Substitutions in a minibinder against a HigA family antidote protein

The surface covered by the binder was a patch of helices and loops on a bacterial addiction module antidote protein of the HigA family. It combined aromatic and aliphatic side chains with charged groups and exposed loop backbone. Everything said here about structures and binding came from computational prediction, and none of it was measured.

Target sequence: MALKMHASLAVHPGDWLKTEMVEAHGLKIGDLADHLGVTRQTVSRLLNQRQDLTADMAIRFEKLFGIDADTLMRMQIRHDLAVARGHADELSVKPLAA

Starting binder, 81 residues: GLTEEEARAIMYELELMVEGYVQIFKFMKRKLGDAYPSQEEALEEWKKRLFPFLKEVVGLTDEEADYFVAEGDKLWRKLAN

Computed backbone of the complex, before any changes:
């Protein structure tokens, strides 16, 4: 049985940030929002996977915590590709003629 | 058993997670000093979360999960030093 691990392993960066920073370090969403300079709703949507990580937001996390924005954006890219690969058969593409 | 492609995918995700965690650990340790857990404590707590993730979410056997937890430990120590 092929595992669905590519999609399940491609963790959304918001979920990773929630787990490894908020939950592991006890940070409150309100305090995080204040320090990041965004609304609590913006942080909540990201951490609950209702909004993708933007480059601007990745830079805010970098400034606050020192994690490379590039690392966070690579997580977002892998998540997006894993989702797309999960429905790749639905994407109609016409091969180039020989 | 895992295919070579599956194992490579797991390893790549593990590398990203370790990179992120090491950077956060170094930043927080610098900021909080003795109030923040030691390197060994932080790594052991992270491994306690990683093992069940590999078992329950990825569906690995105990032996497979042990292998990737050990790989995570090695990579973390390499990147943290």
């Amino acid at each position: 049985m092929a595992l669905k691990m590519h999609a399940s392993l491609a963790v959304h960066p918001g979920d990773w940030l929630k787990t490894e920073m908020v939950e592991a370090h006890g940070l409150k969403i309100g305090d995080l929002a204040d320090h990041l300079g965004v609304t609590r709703q913006t942080v909540s949507r990201l951490l609950n996977q209702r909004q993708d990580l933007t480059a601007d937001m990745a830079i805010r996390f970098e400034k606050l915590f020192g994690i490379d924005a590039d690392t966070l954006m690579r997580m977002q890219i892998r998540h997006d590709l894993a989702v797309a690969r999960g429905h790749a058969d639905e994407l109609s593409v016409k091969p180039l003629a020989a | 058993g895992l295919t070579e492609e599956e194992a490579r995918a797991i390893m790549y995700e593990l590398e990203l997670m370790v990179e992120g965690y090491v950077q956060i650990f170094k930043f927080m340790k610098r900021k909080l000093g003795d109030a923040y857990p030691s390197q060994e404590e932080a790594l052991e707590e992270w491994k306690k979360r990683l093992f069940p993730f590999l078992k329950e979410v990825v569906g690995l056997t105990d032996e497979e999960a042990d292998y990737f937890v050990a790989e995570g430990d090695k990579l973390w120590r390499k990147l943290a030093n």

The binder's first helix supplied most of the starting interface, reaching from target Leu9 and Arg78 past Trp16 to Phe65, while its second helix met target Val11 and Glu20. Each variant was made from the best design so far, called the parent, and compared with it.

The Glu56 to Arg variant looked like a large improvement in predicted binding. On the binder's second helix, Glu56 had no lasting contact with the target, whereas arginine formed a salt bridge with target Asp15. Offering a positive charge to that acidic residue probably explained the gain. Binder Gln23 also gained hydrogen bonds to target Asp68 and Thr71, and binder Met17 met target Val11. This variant became the parent.

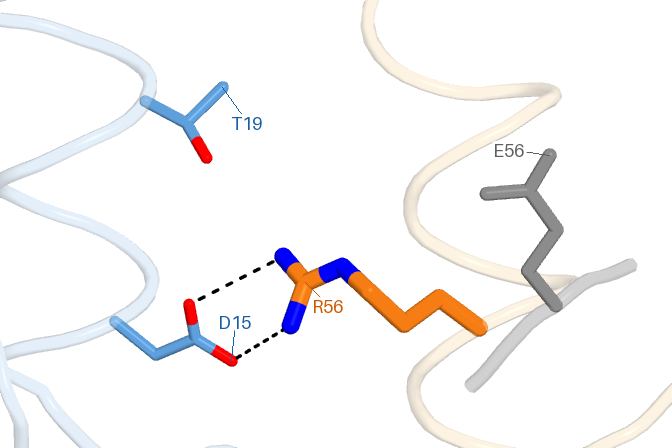
Glu56 to Arg near target Asp15 and Thr19, with the old binder laid onto the new pose, the old side chain gray, the new one orange and target residues blue. Dashes in these pictures mark polar contacts in a single prediction; the description keeps to bonds found in a majority of the models.

Relative to the parent, Tyr12 to Gln with Ile24 to His seemed to favor complex formation in the models. Both sat on the first helix. Gln12 kept tyrosine's contact with target Arg78 and added a hydrogen bond to it. His24 stayed against target Met21 and Ile67, exchanged Trp16 for Phe65, and hydrogen bonded to target His25 and the Phe65 backbone. The new bonds apparently outweighed losses elsewhere, including the bond from binder Tyr36 to target His25, though this variant could not divide the credit. Both substitutions were carried forward.

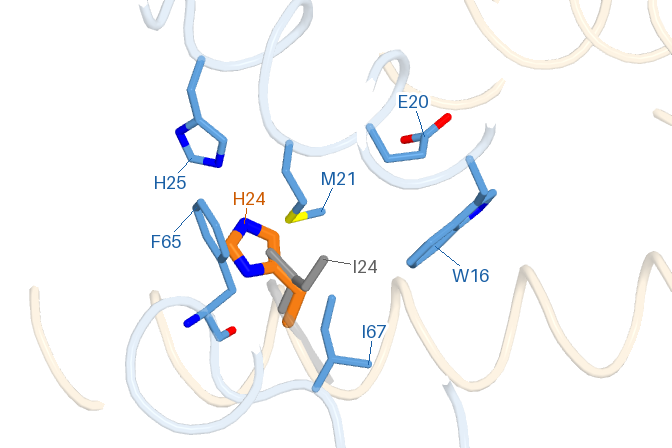
Ile24 to His among target Trp16, Glu20, Met21, His25, Phe65 and Ile67.

Against the target, the Leu16 to Lys form was predicted to perform far worse than the parent. On the first helix, leucine had rested against target Arg74 and Met75. Lysine kept those contacts but brought its positive charge close to target Arg78, so repulsion in an already basic patch was the likely cause. Leu16 stayed.

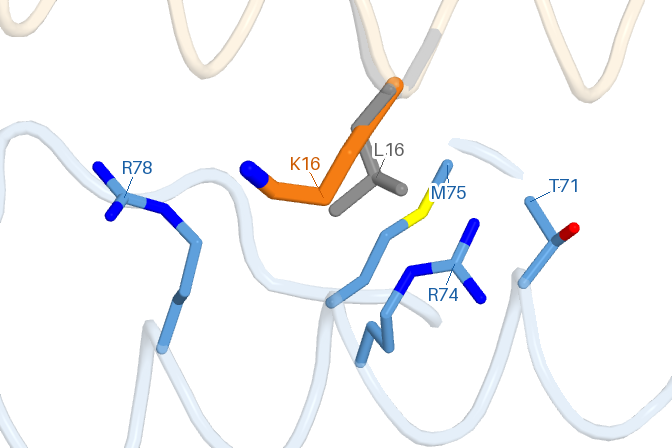
Leu16 to Lys beside target Thr71, Arg74, Met75 and Arg78.

Judged against the parent, Leu2 to Val conferred no clear change in predicted binding. Leucine, in the binder's opening loop, had only grazed target Leu3, and valine made no persistent contact, so there seemed to be little at stake. The parent was retained.

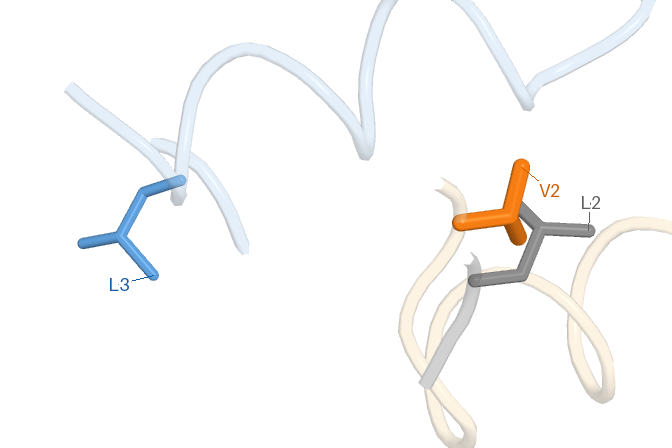
Leu2 to Val near target Leu3.

For the Leu16 to Ile variant, computed binding came out about level with the parent. Isoleucine kept the contact with target Met75 and traded Arg74 for Arg78, while binder Glu13 stopped leaning on that arginine. A hydrophobic side chain of the same size appeared to serve equally well, and the substitution was not adopted.

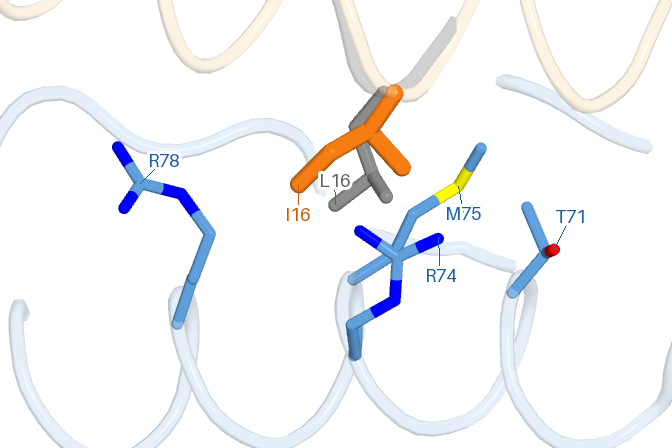
Leu16 to Ile beside target Thr71, Arg74, Met75 and Arg78.

Arg56 to Ser was modelled as a probable impairment of binding. The short, neutral serine lost the salt bridge to target Asp15. Along the same helix, binder Phe53 came away from target Asp15 and Trp16, and binder Arg49 from target Ala24, suggesting that the bridge helped seat the second helix. Arg56 was kept.

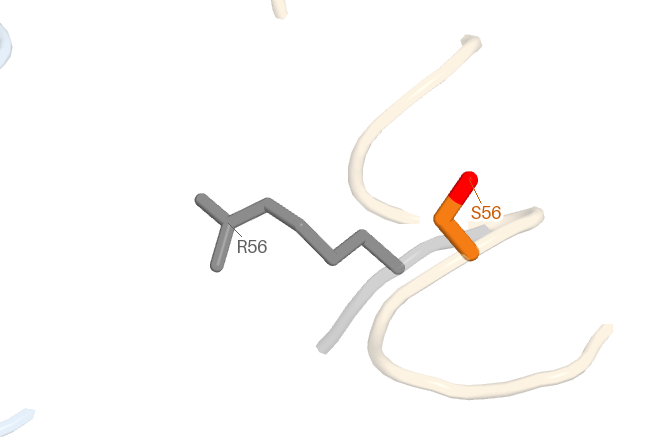
Arg56 to Ser, with the old binder laid onto the new pose and no target residue near enough to draw.

The variant combining Ile10 to Trp and Gly20 to Gln looked like a large step backward in predicted binding. Both first-helix positions had been only lightly engaged. Trp10 now met target Val11, and Gln20 pressed against target Trp16, Asp68 and Thr71, bonding to the Asp68 backbone. However, binder Glu19 lost its hydrogen bond to target Thr71, and binder Leu16 lost target Met75. The added bulk may have displaced these neighbors, but neither substitution could be blamed alone. Both were dropped.

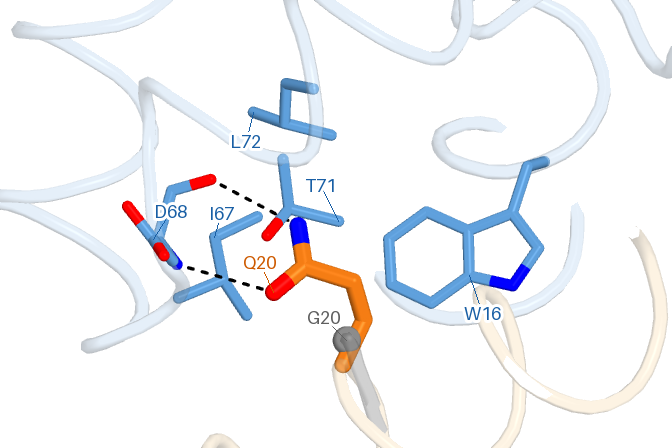
Gly20 to Gln among target Trp16, Ile67, Asp68, Thr71 and Leu72.

Relative to the parent, Leu16 to Tyr was predicted to disfavor complex formation. Tyrosine reached target Arg78 as well as Arg74 and Met75. Binder Glu13 no longer lay against Arg78, but that had also happened with isoleucine at no cost. More plausibly, a large ring with a polar tip suited this patch less than a compact aliphatic group did. The parent stood.

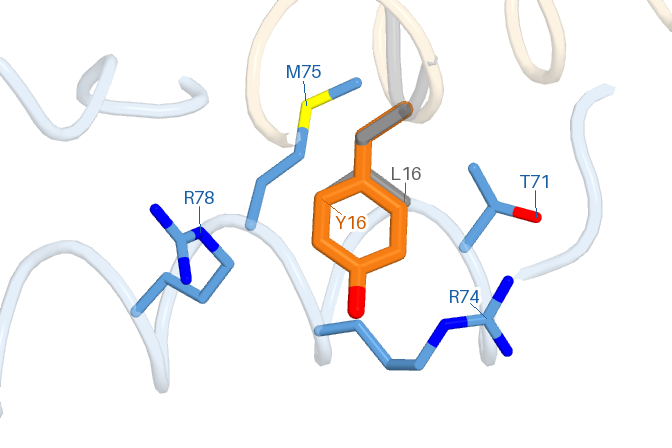
Leu16 to Tyr beside target Thr71, Arg74, Met75 and Arg78.

The form carrying Gly1 to Phe and His24 to Met performed worse than the parent in the binding predictions. Position 1 had no stable target contact either way. Met24 nestled among target Glu20, Met21, His25, Phe65 and Ile67 but lacked histidine's hydrogen bonds. Their loss was the likelier explanation, despite new bonds from binder Tyr36 and Trp46, although the substitutions were not separated. Neither was kept.

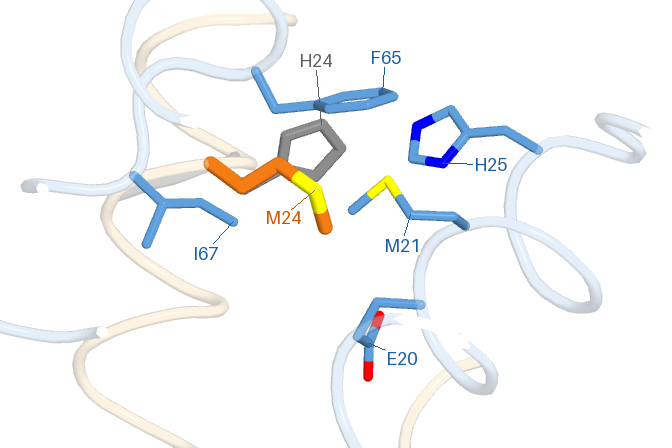
His24 to Met among target Glu20, Met21, His25, Phe65 and Ile67.

Judged against the parent, His24 to Tyr with Thr61 to Ser diminished predicted binding. Tyr24 kept histidine's neighbors and a hydrogen bond to target His25, but lost the bond to the target's Phe65 backbone. Position 61, in a binder loop, held no steady contact before or after. This hinted that the backbone bond mattered, without excluding an effect of the loop. The pair was set aside.

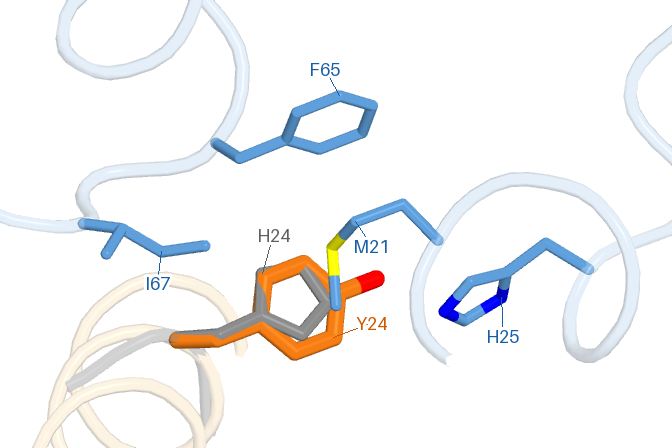
His24 to Tyr among target Met21, His25, Phe65 and Ile67.

For Trp46 to Val, the result was a gain in computed binding over the parent. The second-helix tryptophan had merely brushed target Glu20, and valine had no regular partner on the target. Elsewhere, binder Tyr21 gained contact and a hydrogen bond with target Trp16, and binder Met17 returned to target Val11, although binder Glu19 and Phe53 lost some packing. Removing the bulky ring may have let other side chains settle more favorably. This variant became the parent.

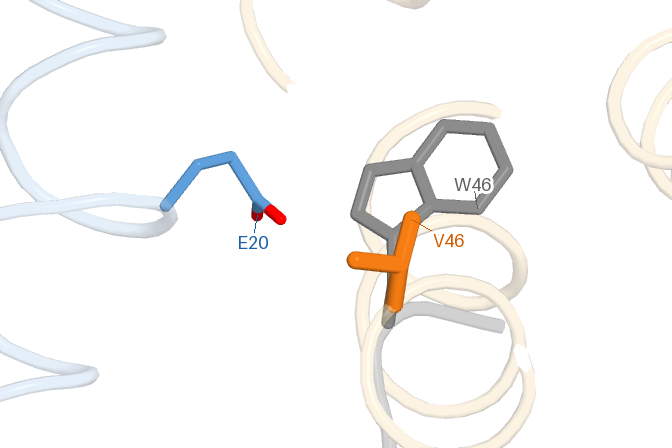
Trp46 to Val near target Glu20.

Ile10 to Val was a probable wash for modelled binding. Isoleucine had no sustained target contact in this parent, and valine only skimmed target Leu9, consistent with a position at the margin of the interface. Ile10 remained.

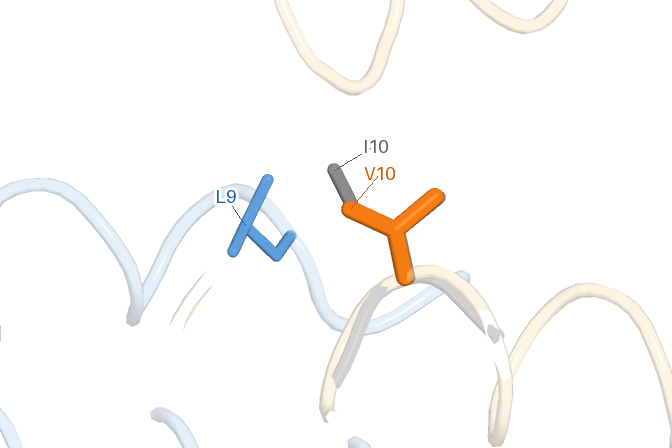
Ile10 to Val near target Leu9.

The Phe27 to Trp variant looked about even with the parent in predicted binding. Late in the first helix, phenylalanine had covered target Leu64, Phe65 and Gly66, while tryptophan retained Phe65 and Gly66. This stretch seemed to accept either aromatic ring without rewarding the larger one, and Phe27 was kept.

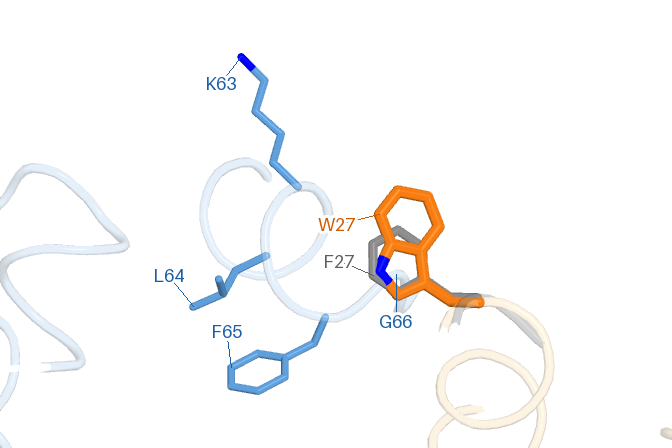
Phe27 to Trp beside target Lys63, Leu64, Phe65 and Gly66.

Relative to the parent, Glu13 to Phe seemed to leave modelled complex formation unaffected. The first-helix glutamate had contacted target Ala10, Val11 and Arg78, with a hydrogen bond to the Val11 backbone and a salt bridge to Arg78. Phenylalanine simply lay against Val11, which also gained binder Val57 as a neighbor and lost binder Met17. Nonpolar contact may have offset the lost polar bonds, but the contacts did not clearly explain the tie. Glu13 stayed.

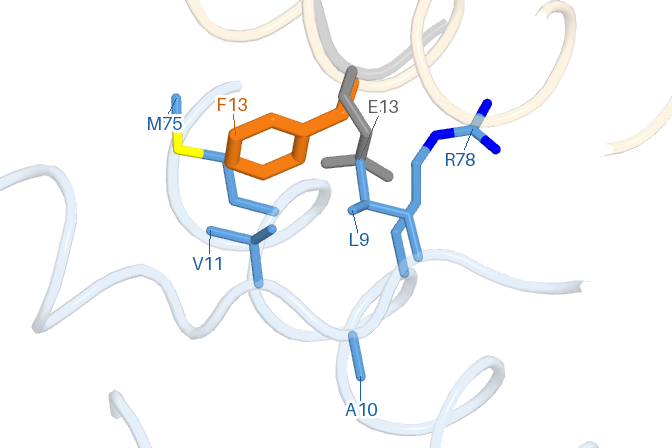
Glu13 to Phe among target Leu9, Ala10, Val11, Met75 and Arg78.

Against the target, the form with Glu19 to Phe and Gln23 to Tyr was predicted to perform far worse than the parent. In the middle of the first helix, Glu19 had formed a salt bridge with target Arg74 and a hydrogen bond with Thr71, while Gln23 had bonded to target Thr71 and to both the side chain and backbone of Asp68. The variant could not be placed reliably on the target, so its contacts were unknown. The aromatic rings presumably broke up this polar network, and the pair was discarded.

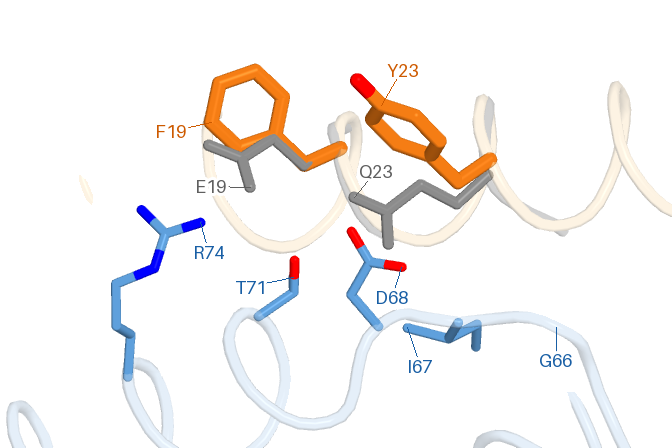
Glu19 to Phe and Gln23 to Tyr, laid onto the parent's pose, near target Gly66, Ile67, Asp68, Thr71 and Arg74.

Judged against the parent, Leu16 to Ala with Val58 to Asp conferred weaker predicted binding. Leucine's packing with target Arg74, Met75 and Arg78 gave way to faint contact with Thr71 and Met75, and binder Glu13 lost its salt bridge. On the second helix, position 58 went from glancing contact with target Lys4 and Leu9 to an equally light touch on Leu3. Alanine was plausibly too small, though the new charge may have contributed. Neither substitution was carried forward.

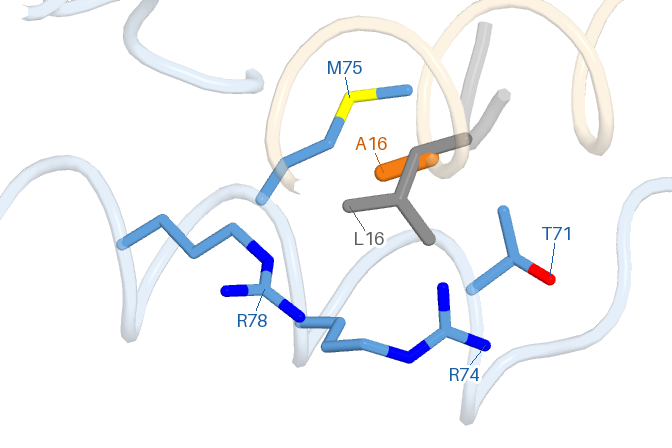
Leu16 to Ala beside target Thr71, Arg74, Met75 and Arg78.

For His24 to Ile, which restored the starting residue, the result was a large loss in computed binding relative to the parent. Isoleucine contacted target Trp16 and Met21 but gave up Ile67 and the hydrogen bonds to His25 and the Phe65 backbone. Farther along the helix, the side chains of binder Gln12 and Glu13 lost hydrogen bonds to target Arg78 and Val11, respectively. As a single substitution, this isolated the value of His24 in this parent, probably as a polar anchor for the helix. His24 was retained.

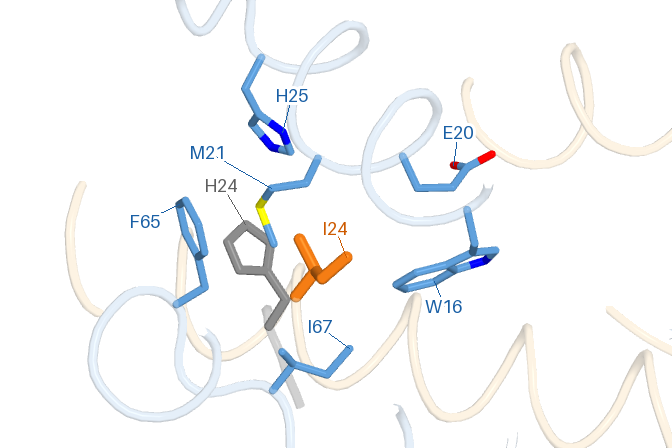
His24 to Ile among target Trp16, Glu20, Met21, His25, Phe65 and Ile67.

The best design overall carried Tyr12 to Gln, Ile24 to His, Trp46 to Val and Glu56 to Arg. Its predicted binding was far better than that of the start, and its interface was modelled with confidence.

Final binder: GLTEEEARAIMQELELMVEGYVQHFKFMKRKLGDAYPSQEEALEEVKKRLFPFLKRVVGLTDEEADYFVAEGDKLWRKLAN

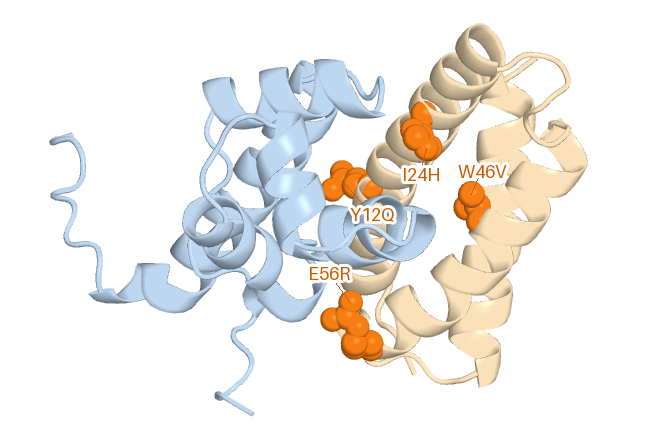
The whole final complex, with the target pale blue, the binder pale orange and the side chains that differ from the start as orange spheres.

On the binder's first helix, the predictions favored histidine at 24, fitting among target Met21, Phe65 and Ile67 while bonding to His25 and the Phe65 backbone. They favored a medium aliphatic residue, leucine or isoleucine, at 16 against target Met75, and the polar pair Glu19 and Gln23 facing target Asp68, Thr71 and Arg74. Binder Met17 and Tyr21 covered target Trp16, and binder Gln12 bonded to target Arg78, though none of these was tested alone. Position 27 accepted phenylalanine or tryptophan, and position 13 glutamate or phenylalanine. On the second helix, where Arg49 and Phe53 also lined the interface, the models preferred arginine at 56 opposite target Asp15 and valine over tryptophan at 46.

The predictions argued against lysine or tyrosine at binder position 16, isoleucine at 24, and giving up the positive charge at 56. On the less certain evidence of paired substitutions, they also disfavored methionine or tyrosine at 24, aromatic rings at 19 and 23, added bulk at 10 and 20, and alanine at 16 together with aspartate at 58.